The target is a ParB/Sulfiredoxin domain-containing protein from Ostreidae.

Target sequence: MGNGESVVYKYPSEIRFTHDSIQSNFRDGHSIPETFRQILMKKIAVESLPLMEVMKHEGEWFVVRGNRRLFLFQELERRGYLKQVSVQTRNFNSDLFYKQYTSQNRGKSVRIRGYGQDSVRTELDKIWAEYQSSYCTIL

Starting minibinder sequence: MSEEELEEEIVRDIREKKRRLQELGALGGDSSALMAIVEEFMEKWERFDPEAIEELKRILQSGILDDPEELFESAYRYYMRKRARRRQ

The predicted pose of the binder on its target:
């Protein structure tokens, strides 16, 4: 049964990236800030998304599938919206791991292509502030 | 056809489409060819379960998925949650 296929709970902040950068958009889809907004508005449920897949390497958990989700989940966690998430663990496999591993900072952060890092977070902060204001008004 | 029989058929198709994606990816298929399989799945089942297909379209449009195969993982999770709710 499920060797290397355990589902466990982890904080997004316990997980490191494998990619050095990710694109802000998938094809003609929403940008990362718009996806963040959709999650806050309950139009996308976190539990509807496929599990991120993680491998342990040199004492750290790395995402081998789900770098975009990891970024969003860490930004949601940072602001208190999200705590632990379910993830699928995989036994370490060097070929699979290094196929993904392009990070130049041991997976501590990821860059968003086409934007400065500060510009993405500034936009997320604005969306978060709007959400907080709207949430308090409605309640 | 019963709702359970329909869902079993859809889940079977999810597995088949995922297998085709994995096989095509192993042969070097490009992202266009992989997306064609996703579109085939959605077109096939939209009239039978429009609510499920609408949710999958929102997930796909969001850009949060790393690759087309993950849409089938979302589809699988959708139907597993639906089964779990029915058992309650």

Every structure and every effect on binding described here is computed rather than measured.

How does the swap p.Glu70Asp affect the starting binder's recognition of the target?

Prediction: Recognition looks essentially the same. In binder helix 4, Glu70 rests against target Pro50 and forms salt bridges with target Arg65 and Arg69. The shorter Asp loses Arg69, but binder Asp66 gains a bridge to Arg65, perhaps compensating. The starting design remains the baseline.

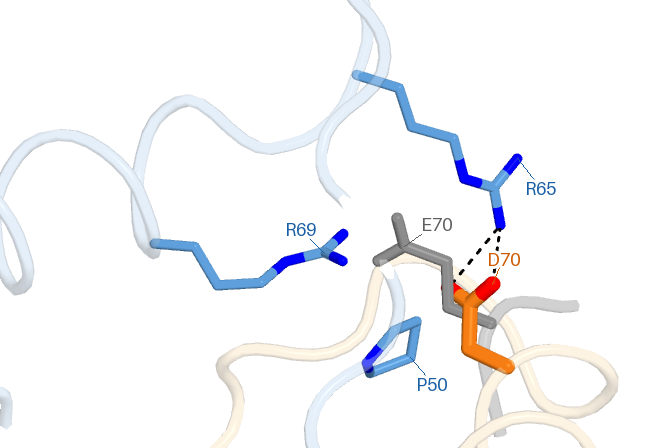
Binder p.Glu70Asp, with the old side chain gray, the new one orange, and target Pro50, Arg65 and Arg69 blue. In every panel, a dashed line is a polar contact in that particular model; the description keeps to bonds found in a majority of the models.

Is it correct to say that the p.Ser62Thr candidate outperforms the baseline in predicted binding?

Prediction: No, it underperforms. In binder helix 3, Thr keeps serine's packing and backbone hydrogen bond with target Thr35 and also touches target Ile44. However, binder Arg58 and Arg81 lose hydrogen bonds to the target, so the extra methyl may shift how the binder sits.

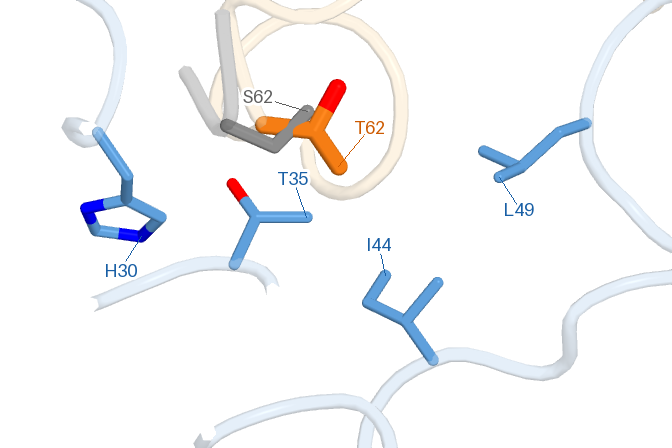
Binder p.Ser62Thr with target His30, Thr35, Ile44 and Leu49.

Does p.Asp67Trp + p.Arg77Trp help or hurt?

Prediction: It hurts. Binder loop position 67 trades a salt bridge with target Arg65 for packing. In helix 4, Arg77 hydrogen-bonds to the backbone of target Glu47 and Leu49 and leans on Leu51, whereas Trp77 finds no lasting contact. Either loss could be responsible.

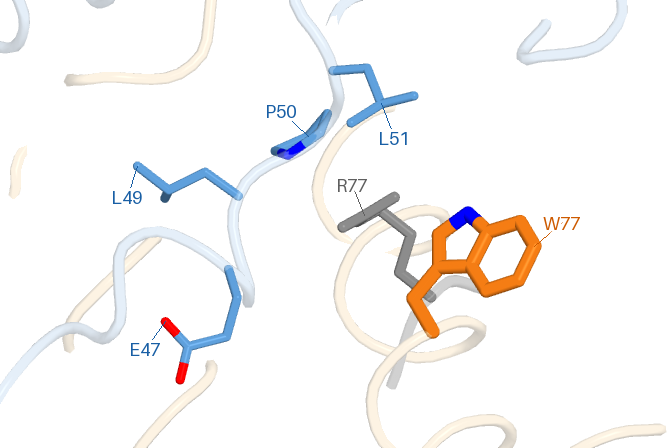
Binder p.Arg77Trp with target Glu47, Leu49, Pro50 and Leu51.

How does p.Glu70Tyr change modelled binding?

Prediction: It erodes binding severely. The candidate cannot be placed reliably on the target, so its contacts are unknown. Plausibly, a bulky neutral ring is a poor substitute for the acid that paired with target Arg65 and Arg69.

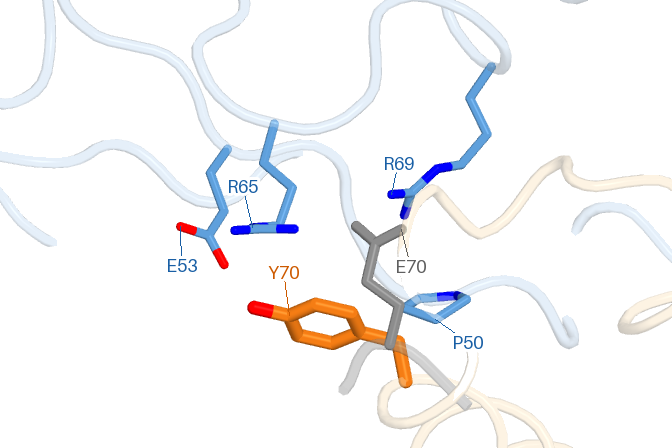
Binder p.Glu70Tyr with target Pro50, Glu53, Arg65 and Arg69.

What does p.Glu55Tyr do to recognition of the target?

Prediction: Recognition suffers. Glu55, in binder helix 3, hydrogen-bonds to target Ser48, while Tyr only lies against it. The large ring may fit poorly beside this small polar residue.

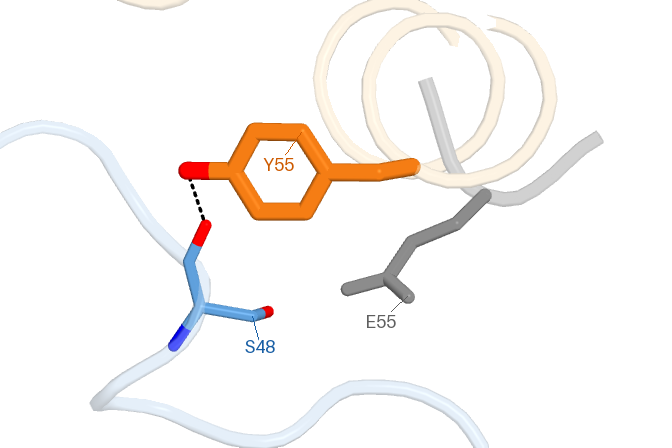
Binder p.Glu55Tyr with target Ser48.

Is the p.Gln61Ile candidate expected to outperform the baseline?

Prediction: Yes, it does, and becomes the new baseline. Gln61, in binder helix 3, meets target His30 through packing and a hydrogen bond between backbones. Ile keeps only the packing, so the contacts do not readily explain the gain.

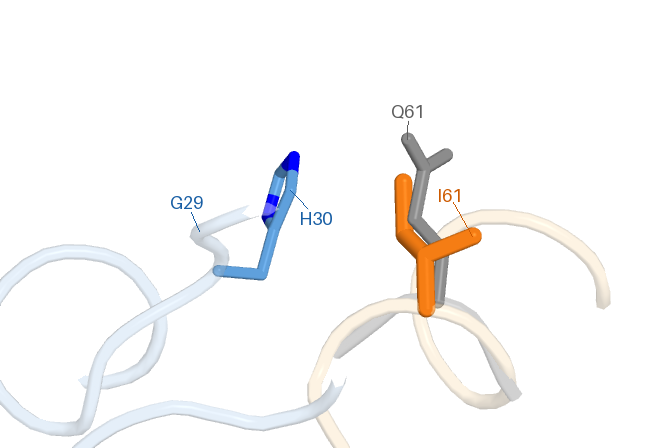
Binder p.Gln61Ile with target Gly29 and His30.

Does p.Glu55Met help or hurt?

Prediction: Neither, and the baseline stands. Binder Glu55 now hydrogen-bonds to target Ser48 and the Ala45 backbone; Met simply touches Ser48. Binder Arg58 and Ile59 lose contact with target Ile44, while Ile61 gains a backbone bond to target His30. Gains and losses may roughly cancel.

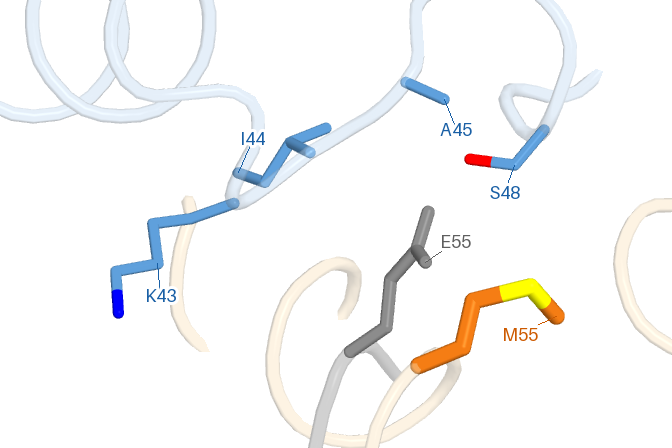
Binder p.Glu55Met with target Lys43, Ile44, Ala45 and Ser48.

Briefly, how does p.Ser74Ala change computed binding?

Prediction: It leaves binding as is, and Ser stays. Ser74, in binder helix 4, hydrogen-bonds to the backbone of target Ser48, whereas Ala sits against target Pro50. That hydrogen bond appears dispensable when another small residue fills the space.

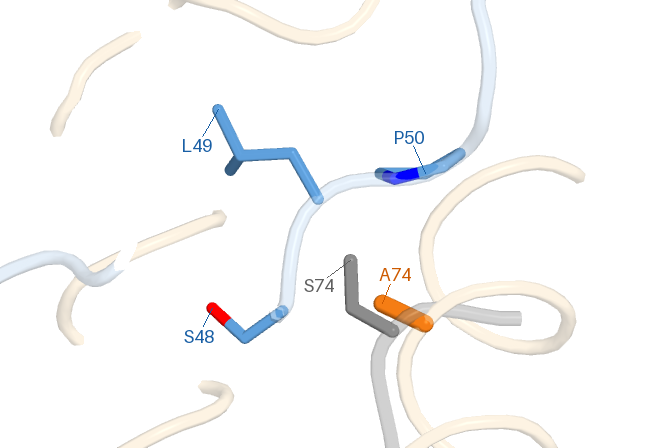
Binder p.Ser74Ala with target Ser48, Leu49 and Pro50.

How does p.Arg58Leu affect recognition of the target?

Prediction: Recognition improves, and the swap joins the baseline. In binder helix 3, Leu gives up arginine's hydrogen bond to the target Lys43 backbone but still packs against Lys43 and Ile44. Binder Glu55 also gains contact with Ile44. Leucine probably suits this patch by covering nonpolar surface without placing a positive charge beside a lysine.

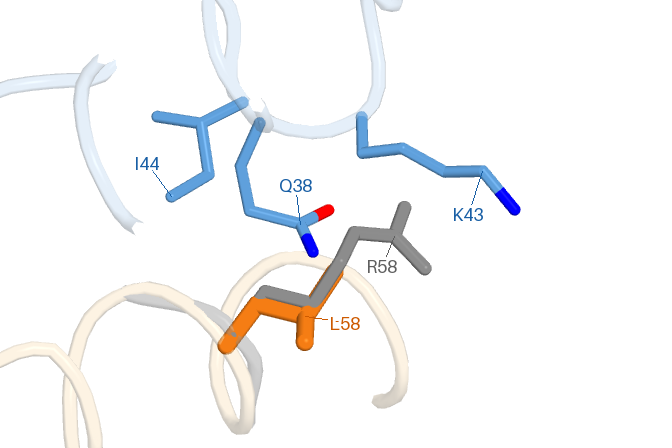
Binder p.Arg58Leu with target Gln38, Lys43 and Ile44.

Would it be correct to expect p.Leu58Phe + p.Ile61Glu to outperform the baseline?

Prediction: No, this candidate falls short. Binder Phe58 keeps target Lys43 and Ile44 and reaches Gln38, while Glu61 still touches target His30. Binder Ile64 exchanges target Thr35 for Leu72. These contacts offer no clear cause, and neither swap can be singled out.

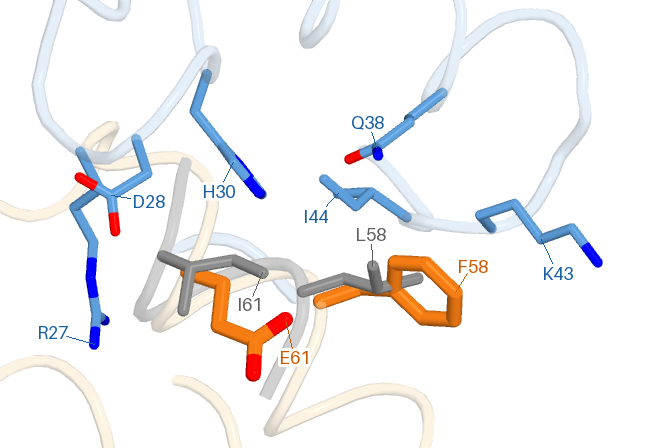
Binder p.Leu58Phe + p.Ile61Glu with target Arg27, Asp28, His30, Gln38, Lys43 and Ile44.

Does p.Glu69Asp + p.Arg77Lys help or hurt?

Prediction: It hurts. In binder helix 4, Asp69 forms a salt bridge with target Arg65, where Glu had no stable partner. Lys77 keeps the bond to the target Leu49 backbone but loses the one to Glu47, along with packing against Ser48 and Leu51. Arginine's broad, branched tip may matter here, though the swaps are not separated.

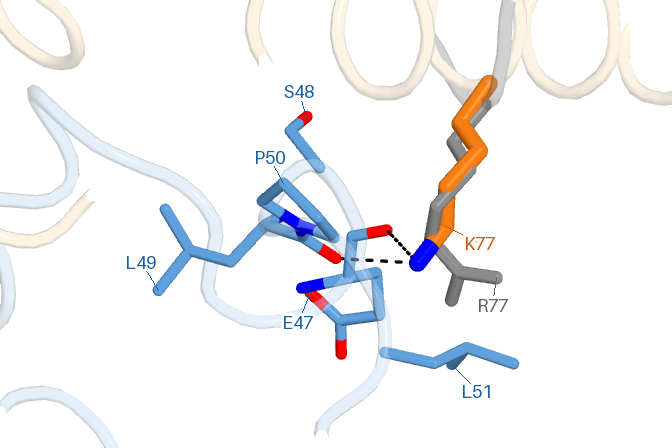
Binder p.Arg77Lys with target Glu47, Ser48, Leu49, Pro50 and Leu51.

In short, how does p.Ile61Lys + p.Ile64Leu change modelled binding?

Prediction: It boosts binding, and both swaps enter the baseline. Binder Lys61 stays against target His30. In the loop, Leu64 retains isoleucine's contacts with target Thr35, Leu49 and Arg69 and adds Arg68 and Leu72. Binder Asp66 also gains a salt bridge to Arg68. Leucine may fill this site more fully, but the credit belongs to the pair.

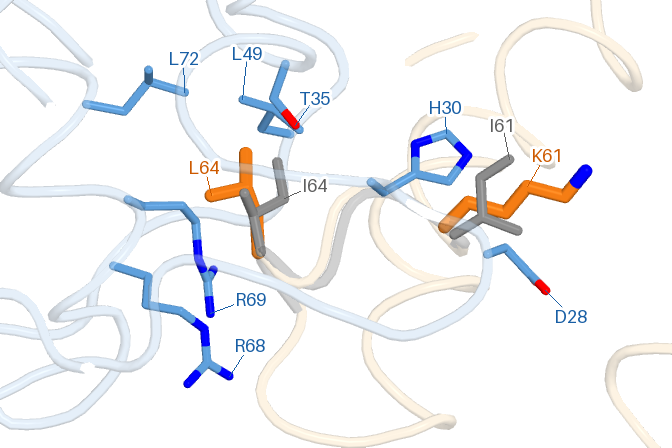
Binder p.Ile61Lys + p.Ile64Leu with target Asp28, His30, Thr35, Leu49, Arg68, Arg69 and Leu72.

What effect does p.Glu55Asn have on recognition?

Prediction: Recognition suffers. Binder Glu55 lies along target Lys43 and Ile44 and hydrogen-bonds to Ala45 and Ser48. Asn makes only a bond to the Lys43 backbone, and binder Asp66 loses its bridge to target Arg68. Since Met was tolerated earlier, lost reach may matter more than lost charge.

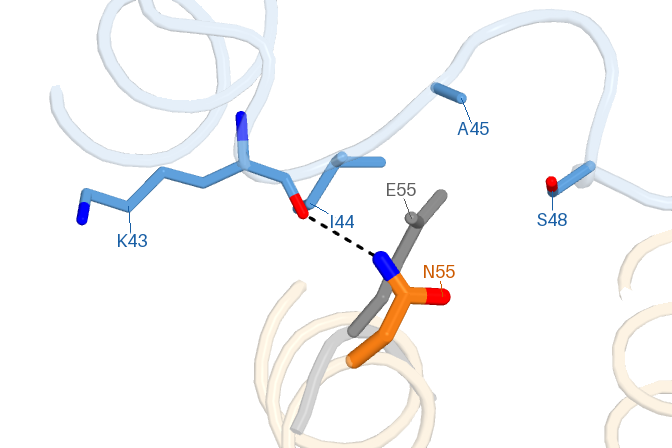
Binder p.Glu55Asn with target Lys43, Ile44, Ala45 and Ser48.

Is it correct that p.Glu55Met + p.Leu58Phe beats the baseline in predicted binding?

Prediction: No, it underperforms. Binder Met55 replaces glutamate's contacts with packing against target Ser48 alone. Phe58 touches the same target residues as Leu, and binder Ser62 loses its packing against target Thr35. Phe is suspect, appearing in two unfavorable pairs, but Met was tolerated only on an earlier baseline.

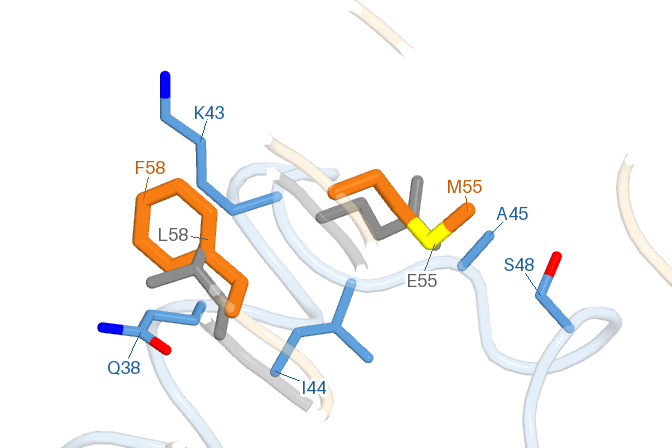
Binder p.Glu55Met + p.Leu58Phe with target Gln38, Lys43, Ile44, Ala45 and Ser48.

Does p.Glu70Arg help or hurt?

Prediction: It hurts. Binder Arg70 keeps the packing against target Pro50 and Arg65 and finds a salt bridge with target Glu53. Yet it puts positive charge beside target Arg65 and Arg69, formerly glutamate's partners, and that repulsion probably outweighs the new bridge.

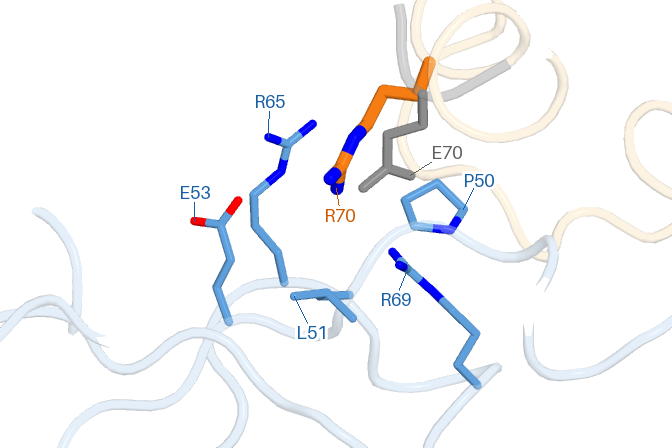
Binder p.Glu70Arg with target Pro50, Leu51, Glu53, Arg65 and Arg69.

Put briefly, how does p.Lys61Asn change computed binding?

Prediction: It leaves binding about the same, so Lys stays. Both binder side chains rest against target His30, suggesting that this contact does not need a positive charge.

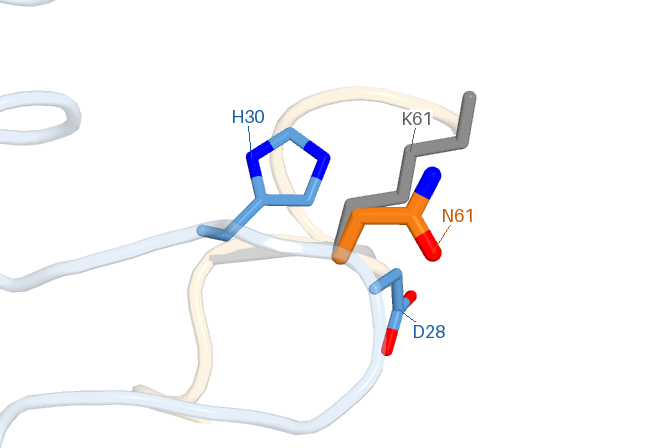
Binder p.Lys61Asn with target Asp28 and His30.

The best design carries p.Arg58Leu + p.Gln61Lys + p.Ile64Leu. It is predicted to bind far better than the starting binder, and its interface is modelled with confidence.

Final sequence: MSEEELEEEIVRDIREKKRRLQELGALGGDSSALMAIVEEFMEKWERFDPEAIEELKLILKSGLLDDPEELFESAYRYYMRKRARRRQ

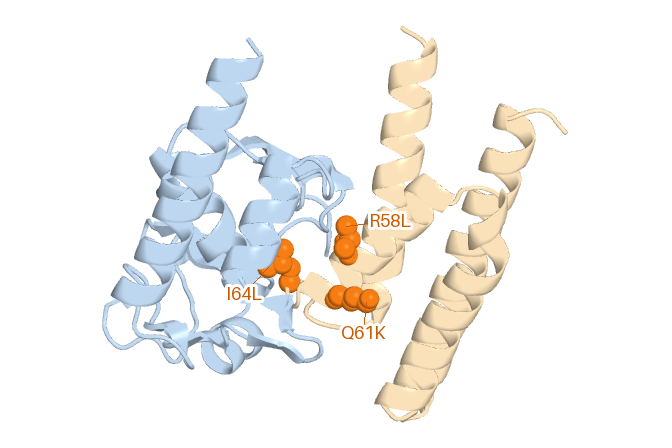
The final complex, with the target pale blue, the binder pale orange and side chains that differ from the start as orange spheres.

The predictions favor a binder that meets the target's Arg65, Arg68 and Arg69 with acids: Asp66, Asp67 and especially position 70, where Glu and Asp perform alike. They favor aliphatic packing from binder Leu58 against target Lys43 and Ile44, and probably from Leu64 among target Thr35, Leu49 and Leu72. Binder position 55 appears to want a long, flexible side chain such as Glu, and paired swaps suggest keeping Arg77 to grip the target backbone at Glu47 and Leu49. Binder position 61 is more permissive, with Ile preferred to Gln and Asn matching Lys, while 74 accepts Ser or Ala.

On the binder, the predictions argue against Tyr or Arg at 70, Tyr or Asn at 55, and Thr at 62. Less certainly, because they appear only in pairs, Phe at 58 and Trp or Lys at 77 are also best avoided.